Target: Holliday junction branch migration complex subunit RuvA, from Bacteria candidate phyla (the sequence may be one domain of it): MIGSLKGIVSEVLPGFMLLDVDGVGYRVHASVPTLASCVSGEERRLYIHDHVREDSRDLYGFPTAADLAMFERLISISGIGPKAALTLLSVGSVEIIRRAIMAGDIALLTSVPGVGTKTAQKIVLEMKGQLVDEPGESMEDRDVVEALMSLGYASAQARAALKQVDVTVTDTSERIRLALKNLSKR
Starting minibinder, the first parent: SFRRRARRFFREFRRENGGKLSFKDFKKFLKNPKYYKFFLREAGGSPRKKKALIRAIFYKFLFE

Everything reported here, structures and binding effects alike, is computed by predicting each complex and judging its interface; nothing has been measured.

**Variant 1: K49→R and A56→E**

Both mutations fall on the binder's helix 4. In the parent, K49 forms a salt bridge with the target's E146 and lies against it. A56 makes only marginal contact with target residues A147, L151, I176 and L180.

For K49→R with A56→E, the model expects binding to fall. The parent stays as it is. Neither new side chain is placed reliably, so there are no new contacts to read. Arginine keeps lysine's positive charge, while glutamate brings a negative charge to a mostly nonpolar patch. That makes A56→E the likelier problem, though the pair can't settle it.

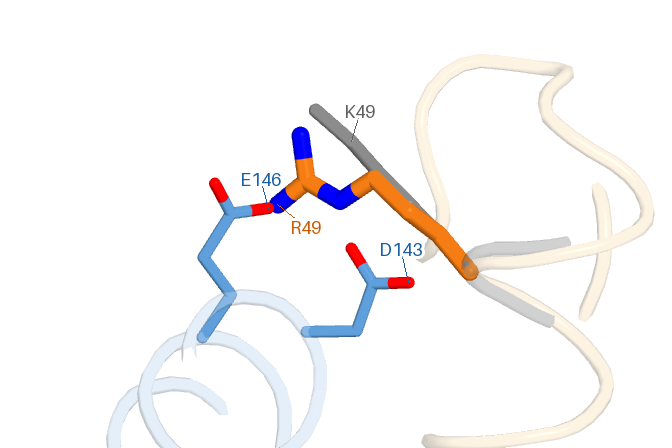
Close-up of K49→R beside target residues D143 and E146, with the old side chain in gray, the new one in orange and the target in blue. Only one of the repeated predictions is pictured each time, with dashes for its possible hydrogen bonds; the text goes by what most predictions agree on, which may be fewer bonds.

**Variant 2: R55→L and F63→M**

R55, on helix 4, rests against the target's I176. F63, near the end of the same helix, has no steady contact with the target.

The R55→L, F63→M variant's grip on the target is predicted to be tighter than before, and it becomes the new parent. L55 now reaches both S173 and I176, while M63 still touches nothing steadily. Elsewhere, binder Y59 gains a hydrogen bond to target S173, and K49 keeps its salt bridge to E146 but lies less closely against it. A likely reason is that leucine, being nonpolar, suits I176 better than a charged arginine does, but F63→M came along and its share is unknown.

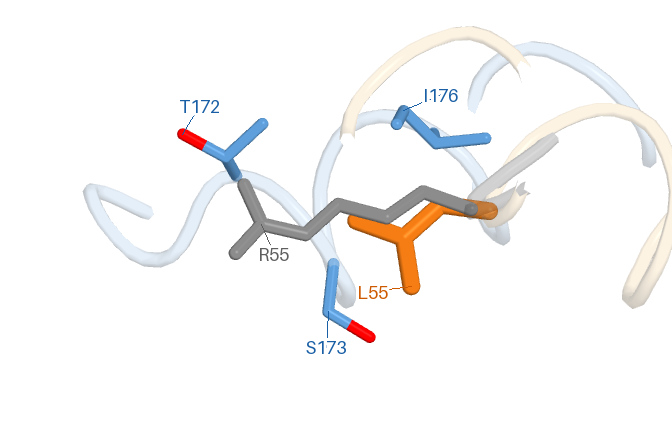
Close-up of R55→L beside target residues T172, S173 and I176.

**Variant 3: L55→M and K60→Y**

The new L55 touches target S173 and I176. K60, one turn and a little further along helix 4, contacts L151 and L180 and hydrogen-bonds to Y153.

In the L55→M, K60→Y variant, recognition of the target is predicted to be intact: about the same as the parent, which is kept. M55 touches T172 as well as S173 and I176. Y60 meets L151, Y153 and L180, but the hydrogen bond to Y153 is gone. R48, I57 and M63 pick up contacts with M139, L151 and K181, while R3 loses L151 and Y59 loses its hydrogen bond to S173. These gains and losses may roughly cancel.

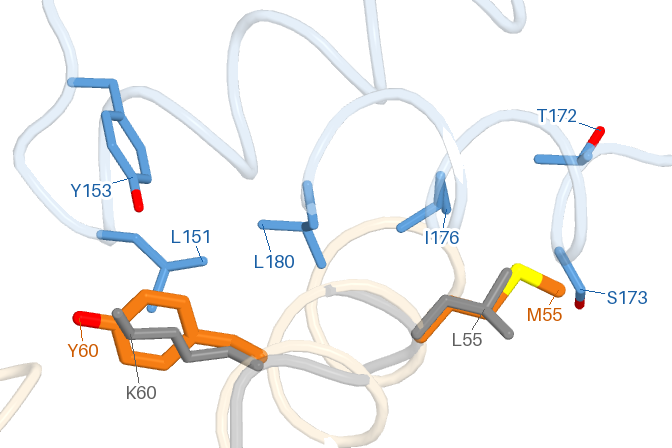
Close-up of L55→M and K60→Y beside target residues L151, Y153, T172, S173, I176 and L180.

**Variant 4: R3→L and A52→L**

R3, on helix 1, lies against the target's L151. A52, on helix 4, sits against D143.

Introducing R3→L and A52→L is predicted to lower binding to the target sharply, so the parent is unchanged. The model can't place either leucine with confidence. Leucine is much bulkier than alanine and may crowd position 52, but the loss of R3 could also contribute.

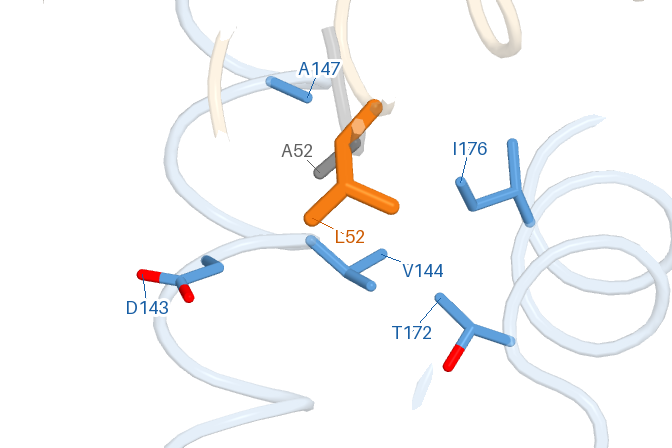
Close-up of A52→L beside target residues D143, V144, A147, T172 and I176.

**Variant 5: F61→L**

F61 is near the end of helix 4. In this parent it has no steady contact with the target.

For F61→L, the model expects binding to fall a long way, and the parent carries on. L61 has no dependable placement. With no steady contact to lose, the interface doesn't explain the result. Leucine is smaller than phenylalanine and lacks its ring, so the change may disturb the binder itself.

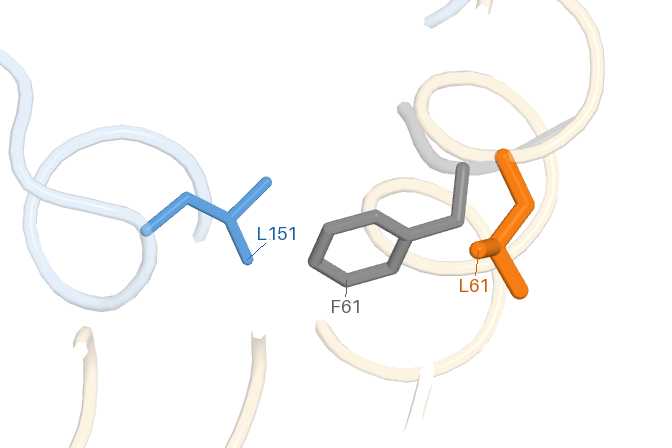
Close-up of F61→L beside target residue L151.

**Variant 6: F2→H and R48→E**

F2, at the start of helix 1, sits against the target's S150. R48, on helix 4, contacts D143 and forms a salt bridge with it.

The F2→H, R48→E variant's grip on the target is predicted to be far looser than before, and the parent is retained. Neither replacement settles into a trustworthy position. Glutamate at 48 would set a negative charge near the negative D143, a likely source of repulsion. How much F2→H adds can't be told.

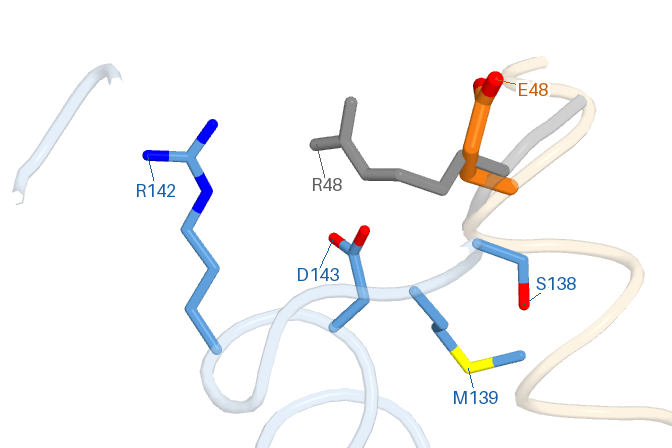
Close-up of R48→E beside target residues S138, M139, R142 and D143.

**Variant 7: A52→L and Y59→L**

A52 again starts against target D143. Y59, two turns further along helix 4, hydrogen-bonds to S173 and lies against S173 and R177.

In the A52→L, Y59→L variant, recognition of the target is predicted to be much poorer. The parent remains. Both leucines lack a confident placement. Leucine can't replace tyrosine's hydroxyl or its aromatic ring, which may cost the contacts around S173, but the bulkier residue at 52 is an equally open suspect.

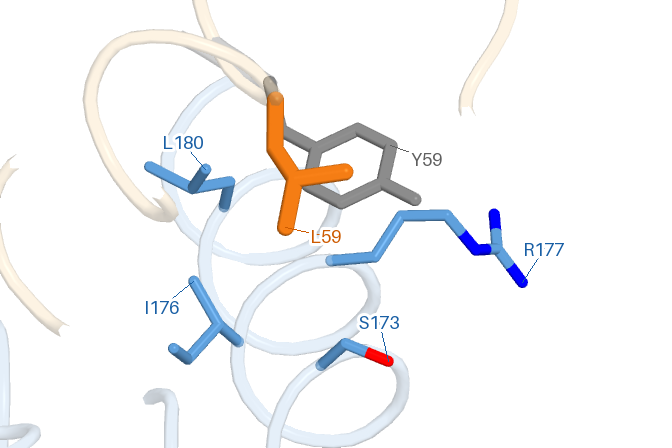
Close-up of Y59→L beside target residues S173, I176, R177 and L180.

**Variant 8: F9→I and K50→Y**

F9 is on helix 1 and K50 on helix 4. Neither has a steady contact with the target.

Introducing F9→I and K50→Y is predicted to raise binding to the target, and this variant becomes the parent. I9 and Y50 don't touch the target steadily either, so the contacts offer no explanation. The benefit may come through the binder's own structure, and it belongs to the pair, not to either mutation alone.

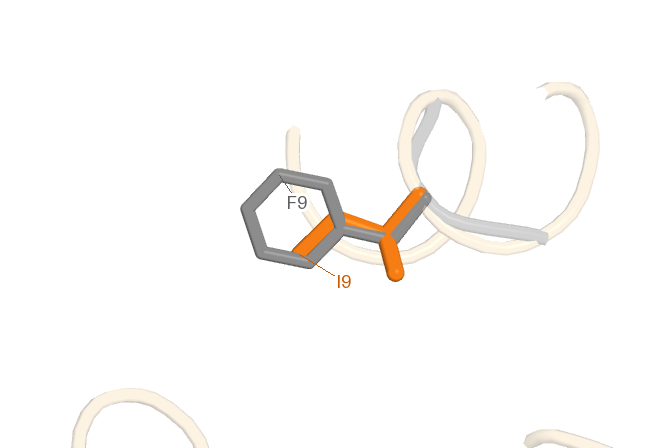
Close-up of F9→I, with no target residue near enough to appear.

**Variant 9: A52→V**

A52 is changed by itself this time. Its methyl group sits against the target's D143.

For A52→V, the model expects binding to rise, and the mutation is carried forward in a new parent. V52 keeps D143 and adds V144. Y59 also gains contact with S173, while R48 gives up some contact with D143 but not its salt bridge. Valine is slightly larger than alanine and still nonpolar, which probably lets it meet V144 without leucine's full bulk.

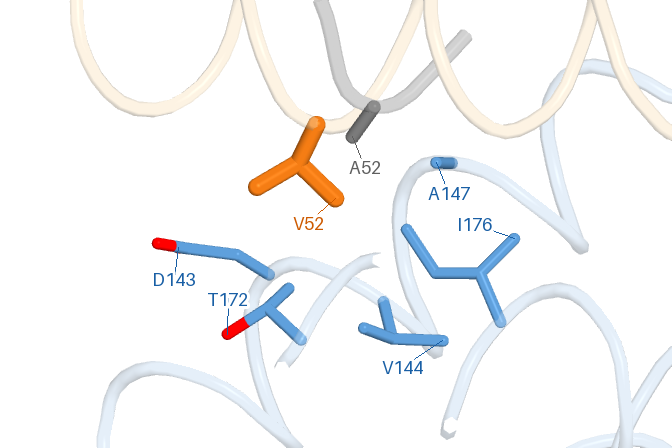
Close-up of A52→V beside target residues D143, V144, A147, T172 and I176.

**Variant 10: I54→A**

I54 is on helix 4 but has no steady contact with the target.

The I54→A variant's grip on the target is predicted to be far looser than before, leaving the parent in place. A54 makes no steady contact either, so the interface doesn't account for the drop. Alanine is much smaller than isoleucine, and the lost bulk may weaken the binder's own packing.

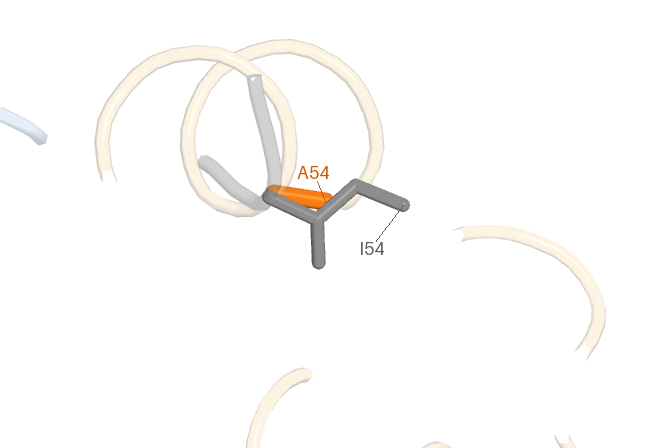
Close-up of I54→A, with no target residue near enough to appear.

**Variant 11: E12→R and S22→N**

E12 lies on helix 1 and S22 in a loop. Both are without steady target contacts.

In the E12→R, S22→N variant, recognition of the target is predicted to be intact, about level with the parent, which is kept. R12 and N22 stay clear of the target too. Even a reversal of charge at 12 seems to matter little here, as might be expected away from the interface.

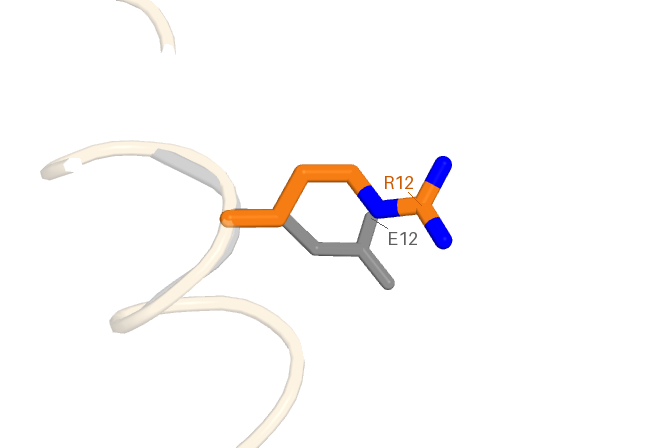
Close-up of E12→R, with no target residue near enough to appear.

**Variant 12: R41→H and E42→P**

Both residues are on helix 3. R41 has no steady target contact, while E42 hydrogen-bonds to the target's S150 and rests against it.

Introducing R41→H and E42→P is predicted to lower binding to the target, and the parent stands. P42 keeps only a faint contact with S150, and F61 loses its contact with L151. Proline's side chain can't form the hydrogen bond that glutamate's can, a plausible cause, though R41→H is not ruled out.

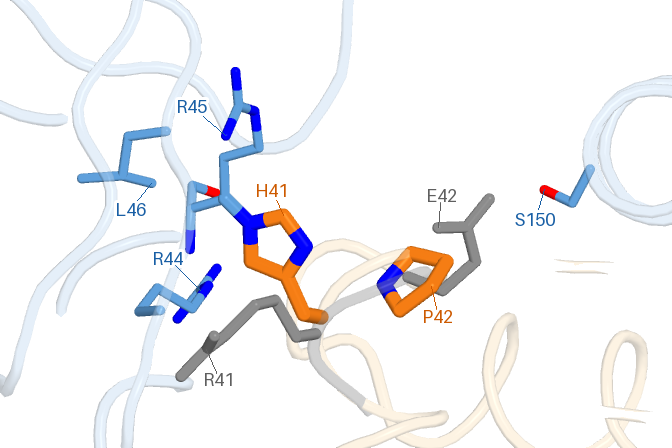
Close-up of R41→H and E42→P beside target residues R44, R45, L46 and S150.

**Variant 13: K49→E and Y59→S**

On helix 4, K49 holds a salt bridge with target E146. Y59 hydrogen-bonds to S173 and lies against S173 and R177.

For K49→E with Y59→S, the model expects binding to fall steeply, so neither mutation is kept. Neither new residue has a reliable position. Glutamate would face E146 with a like charge, and serine is far smaller than tyrosine. Either could do harm, and the pair doesn't separate them.

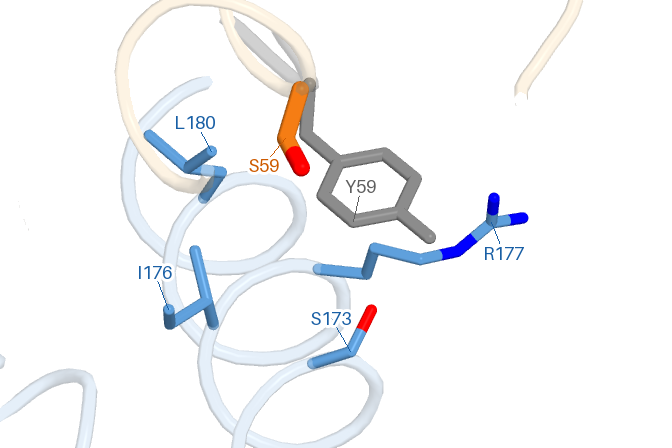
Close-up of Y59→S beside target residues S173, I176, R177 and L180.

**Variant 14: R48→P and V52→I**

R48 touches target M139 and forms a salt bridge with D143. V52, one turn along helix 4, contacts D143 and V144.

The R48→P, V52→I variant's grip on the target is predicted to be far looser than before; the parent is unchanged. The binder's pose shifts. P48 has no steady contact, I52 reaches T172 as well as D143 and V144, and K49 moves against D143. Losing arginine's charge beside D143 is a likely cost, one that the extra contact at 52 doesn't make up.

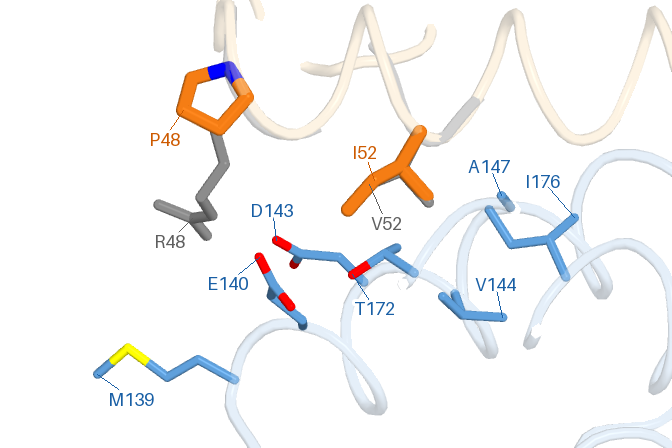
Close-up of R48→P and V52→I beside target residues M139, E140, D143, V144, A147, T172 and I176.

**Variant 15: R41→K and A56→R**

R41, on helix 3, has no steady target contact. A56, on helix 4, lightly meets A147, L151, I176 and L180.

In the R41→K, A56→R variant, recognition of the target is predicted to be much poorer, and the parent holds its place. Neither new side chain is confidently positioned. R41→K preserves charge, whereas A56→R puts a long, charged side chain by a mostly nonpolar patch, so position 56 is the likelier cause.

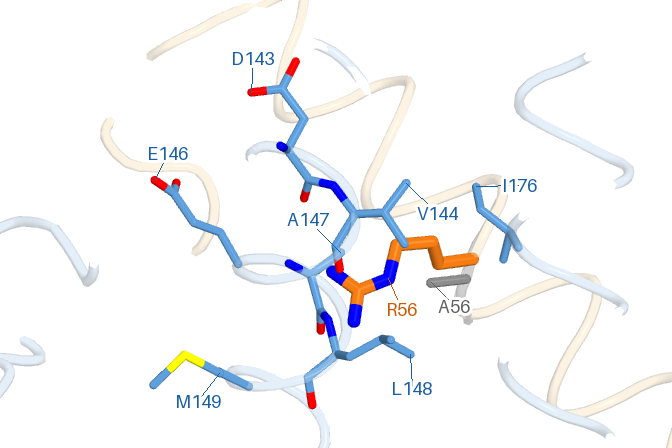
Close-up of A56→R beside target residues D143, V144, E146, A147, L148, M149 and I176.

**Variant 16: I57→F and Y59→D**

I57, on helix 4, has a slight contact with target L151. Y59 keeps its hydrogen bond to S173 and its contacts with S173 and R177.

Introducing I57→F and Y59→D is predicted to lower binding to the target by a large margin. The parent is retained. The model gives neither residue a dependable placement. Aspartate's charge is opposite to that of R177, yet this brings no predicted rescue; the loss of tyrosine's aromatic ring may matter more. I57→F may also contribute.

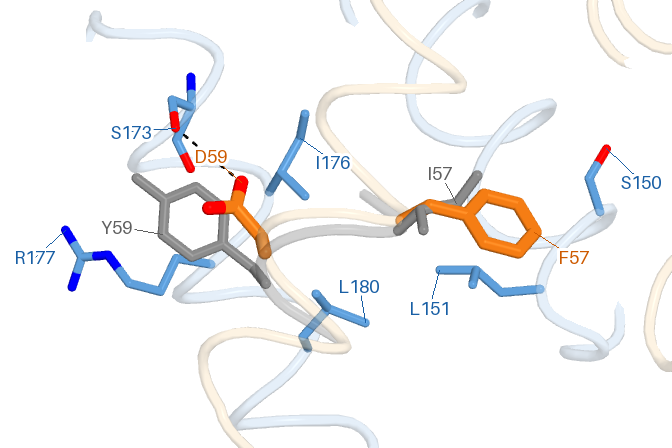
Close-up of I57→F and Y59→D beside target residues S150, L151, S173, I176, R177 and L180.

**Variant 17: L62→K**

L62 sits near the end of helix 4, without steady contact with the target.

For L62→K, the model expects binding to hold at about the parent's level, and the parent is kept. K62 makes no steady contact either. The position probably tolerates a charge because it is not part of the interface.

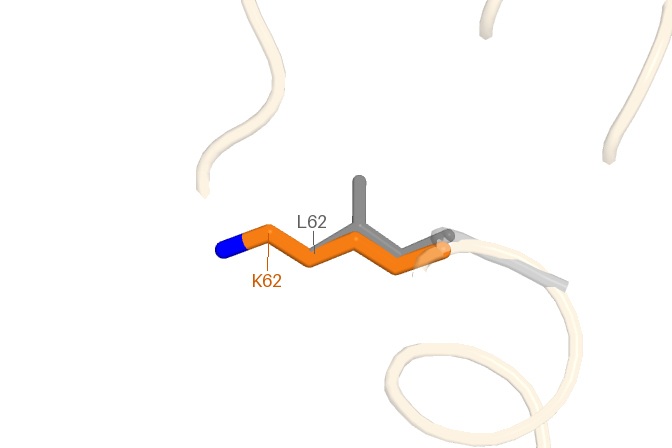
Close-up of L62→K, with no target residue near enough to appear.

**Variant 18: R48→M**

R48 lies against target M139 and holds its salt bridge with D143. Here it changes alone.

The R48→M variant's grip on the target is predicted to be looser than before, so the parent stays. M48 has only a slight contact with D143, though K49 now leans on that residue. Methionine is uncharged and can't form the salt bridge, which is the likely reason for the loss.

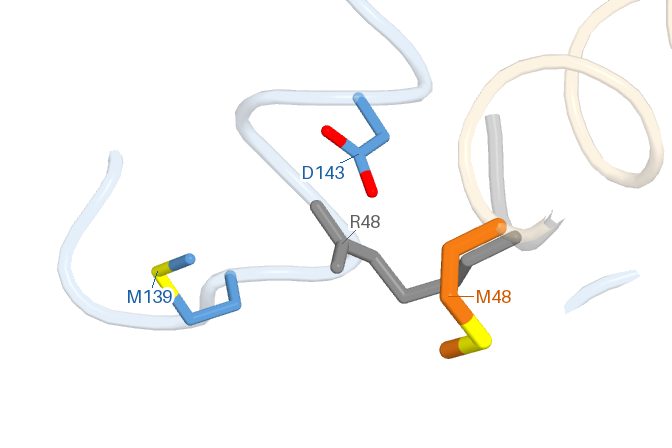
Close-up of R48→M beside target residues M139 and D143.

**What this target wants from a binder**

The best design overall is the parent that emerged from variant 9. It carries R55→L, F63→M, F9→I, K50→Y and A52→V, and its predicted binding is far better than the starting design's.

Final design: SFRRRARRIFREFRRENGGKLSFKDFKKFLKNPKYYKFFLREAGGSPRKYKVLILAIFYKFLME

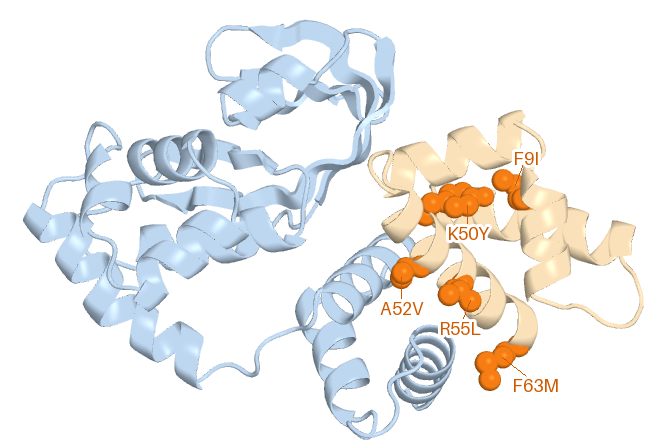
The whole final complex, with the target in pale blue, the binder in pale orange and the side chains that differ from the start as orange spheres.

Helix 4 carries most of the predicted interface. At its beginning, the predictions favor positive charge facing the target's acidic D143 and E146. Arginine at 48 has the clearest support, since methionine alone weakens predicted binding. Lysine at 49 fits the same logic, but it was changed only alongside other residues.

Further along, the predictions favor nonpolar side chains of measured size. Valine at 52 meets D143 and V144 and is an isolated gain; leucine and isoleucine there appear only in poor pairs, so a strict size limit is suspected, not shown. Leucine at 55 suits S173 and I176, and methionine seems tolerable. Small, uncharged alanine looks wise at 56, as both charged replacements sit in losing pairs. L53, against A147, was never varied.

Tyrosine at 59 is best kept for S173 and R177: leucine, serine and aspartate all occur in much poorer variants, though never alone. K60 serves L151, Y153 and L180, and tyrosine may substitute. Phenylalanine at 61 should stay, even though its contact with L151 comes and goes.

Outside helix 4, F2 and E42 meet S150 and R3 meets L151. Keeping them is the cautious choice, as their changes were tested only in pairs.

Residues away from the target still deserve care. Shrinking I54 is predicted to be very costly, while L62 accepts lysine and the changes at 12 and 22 make little difference together. The predictions warn most clearly against removing the positive charge at 48 and trimming the bulky residues at 54 and 61.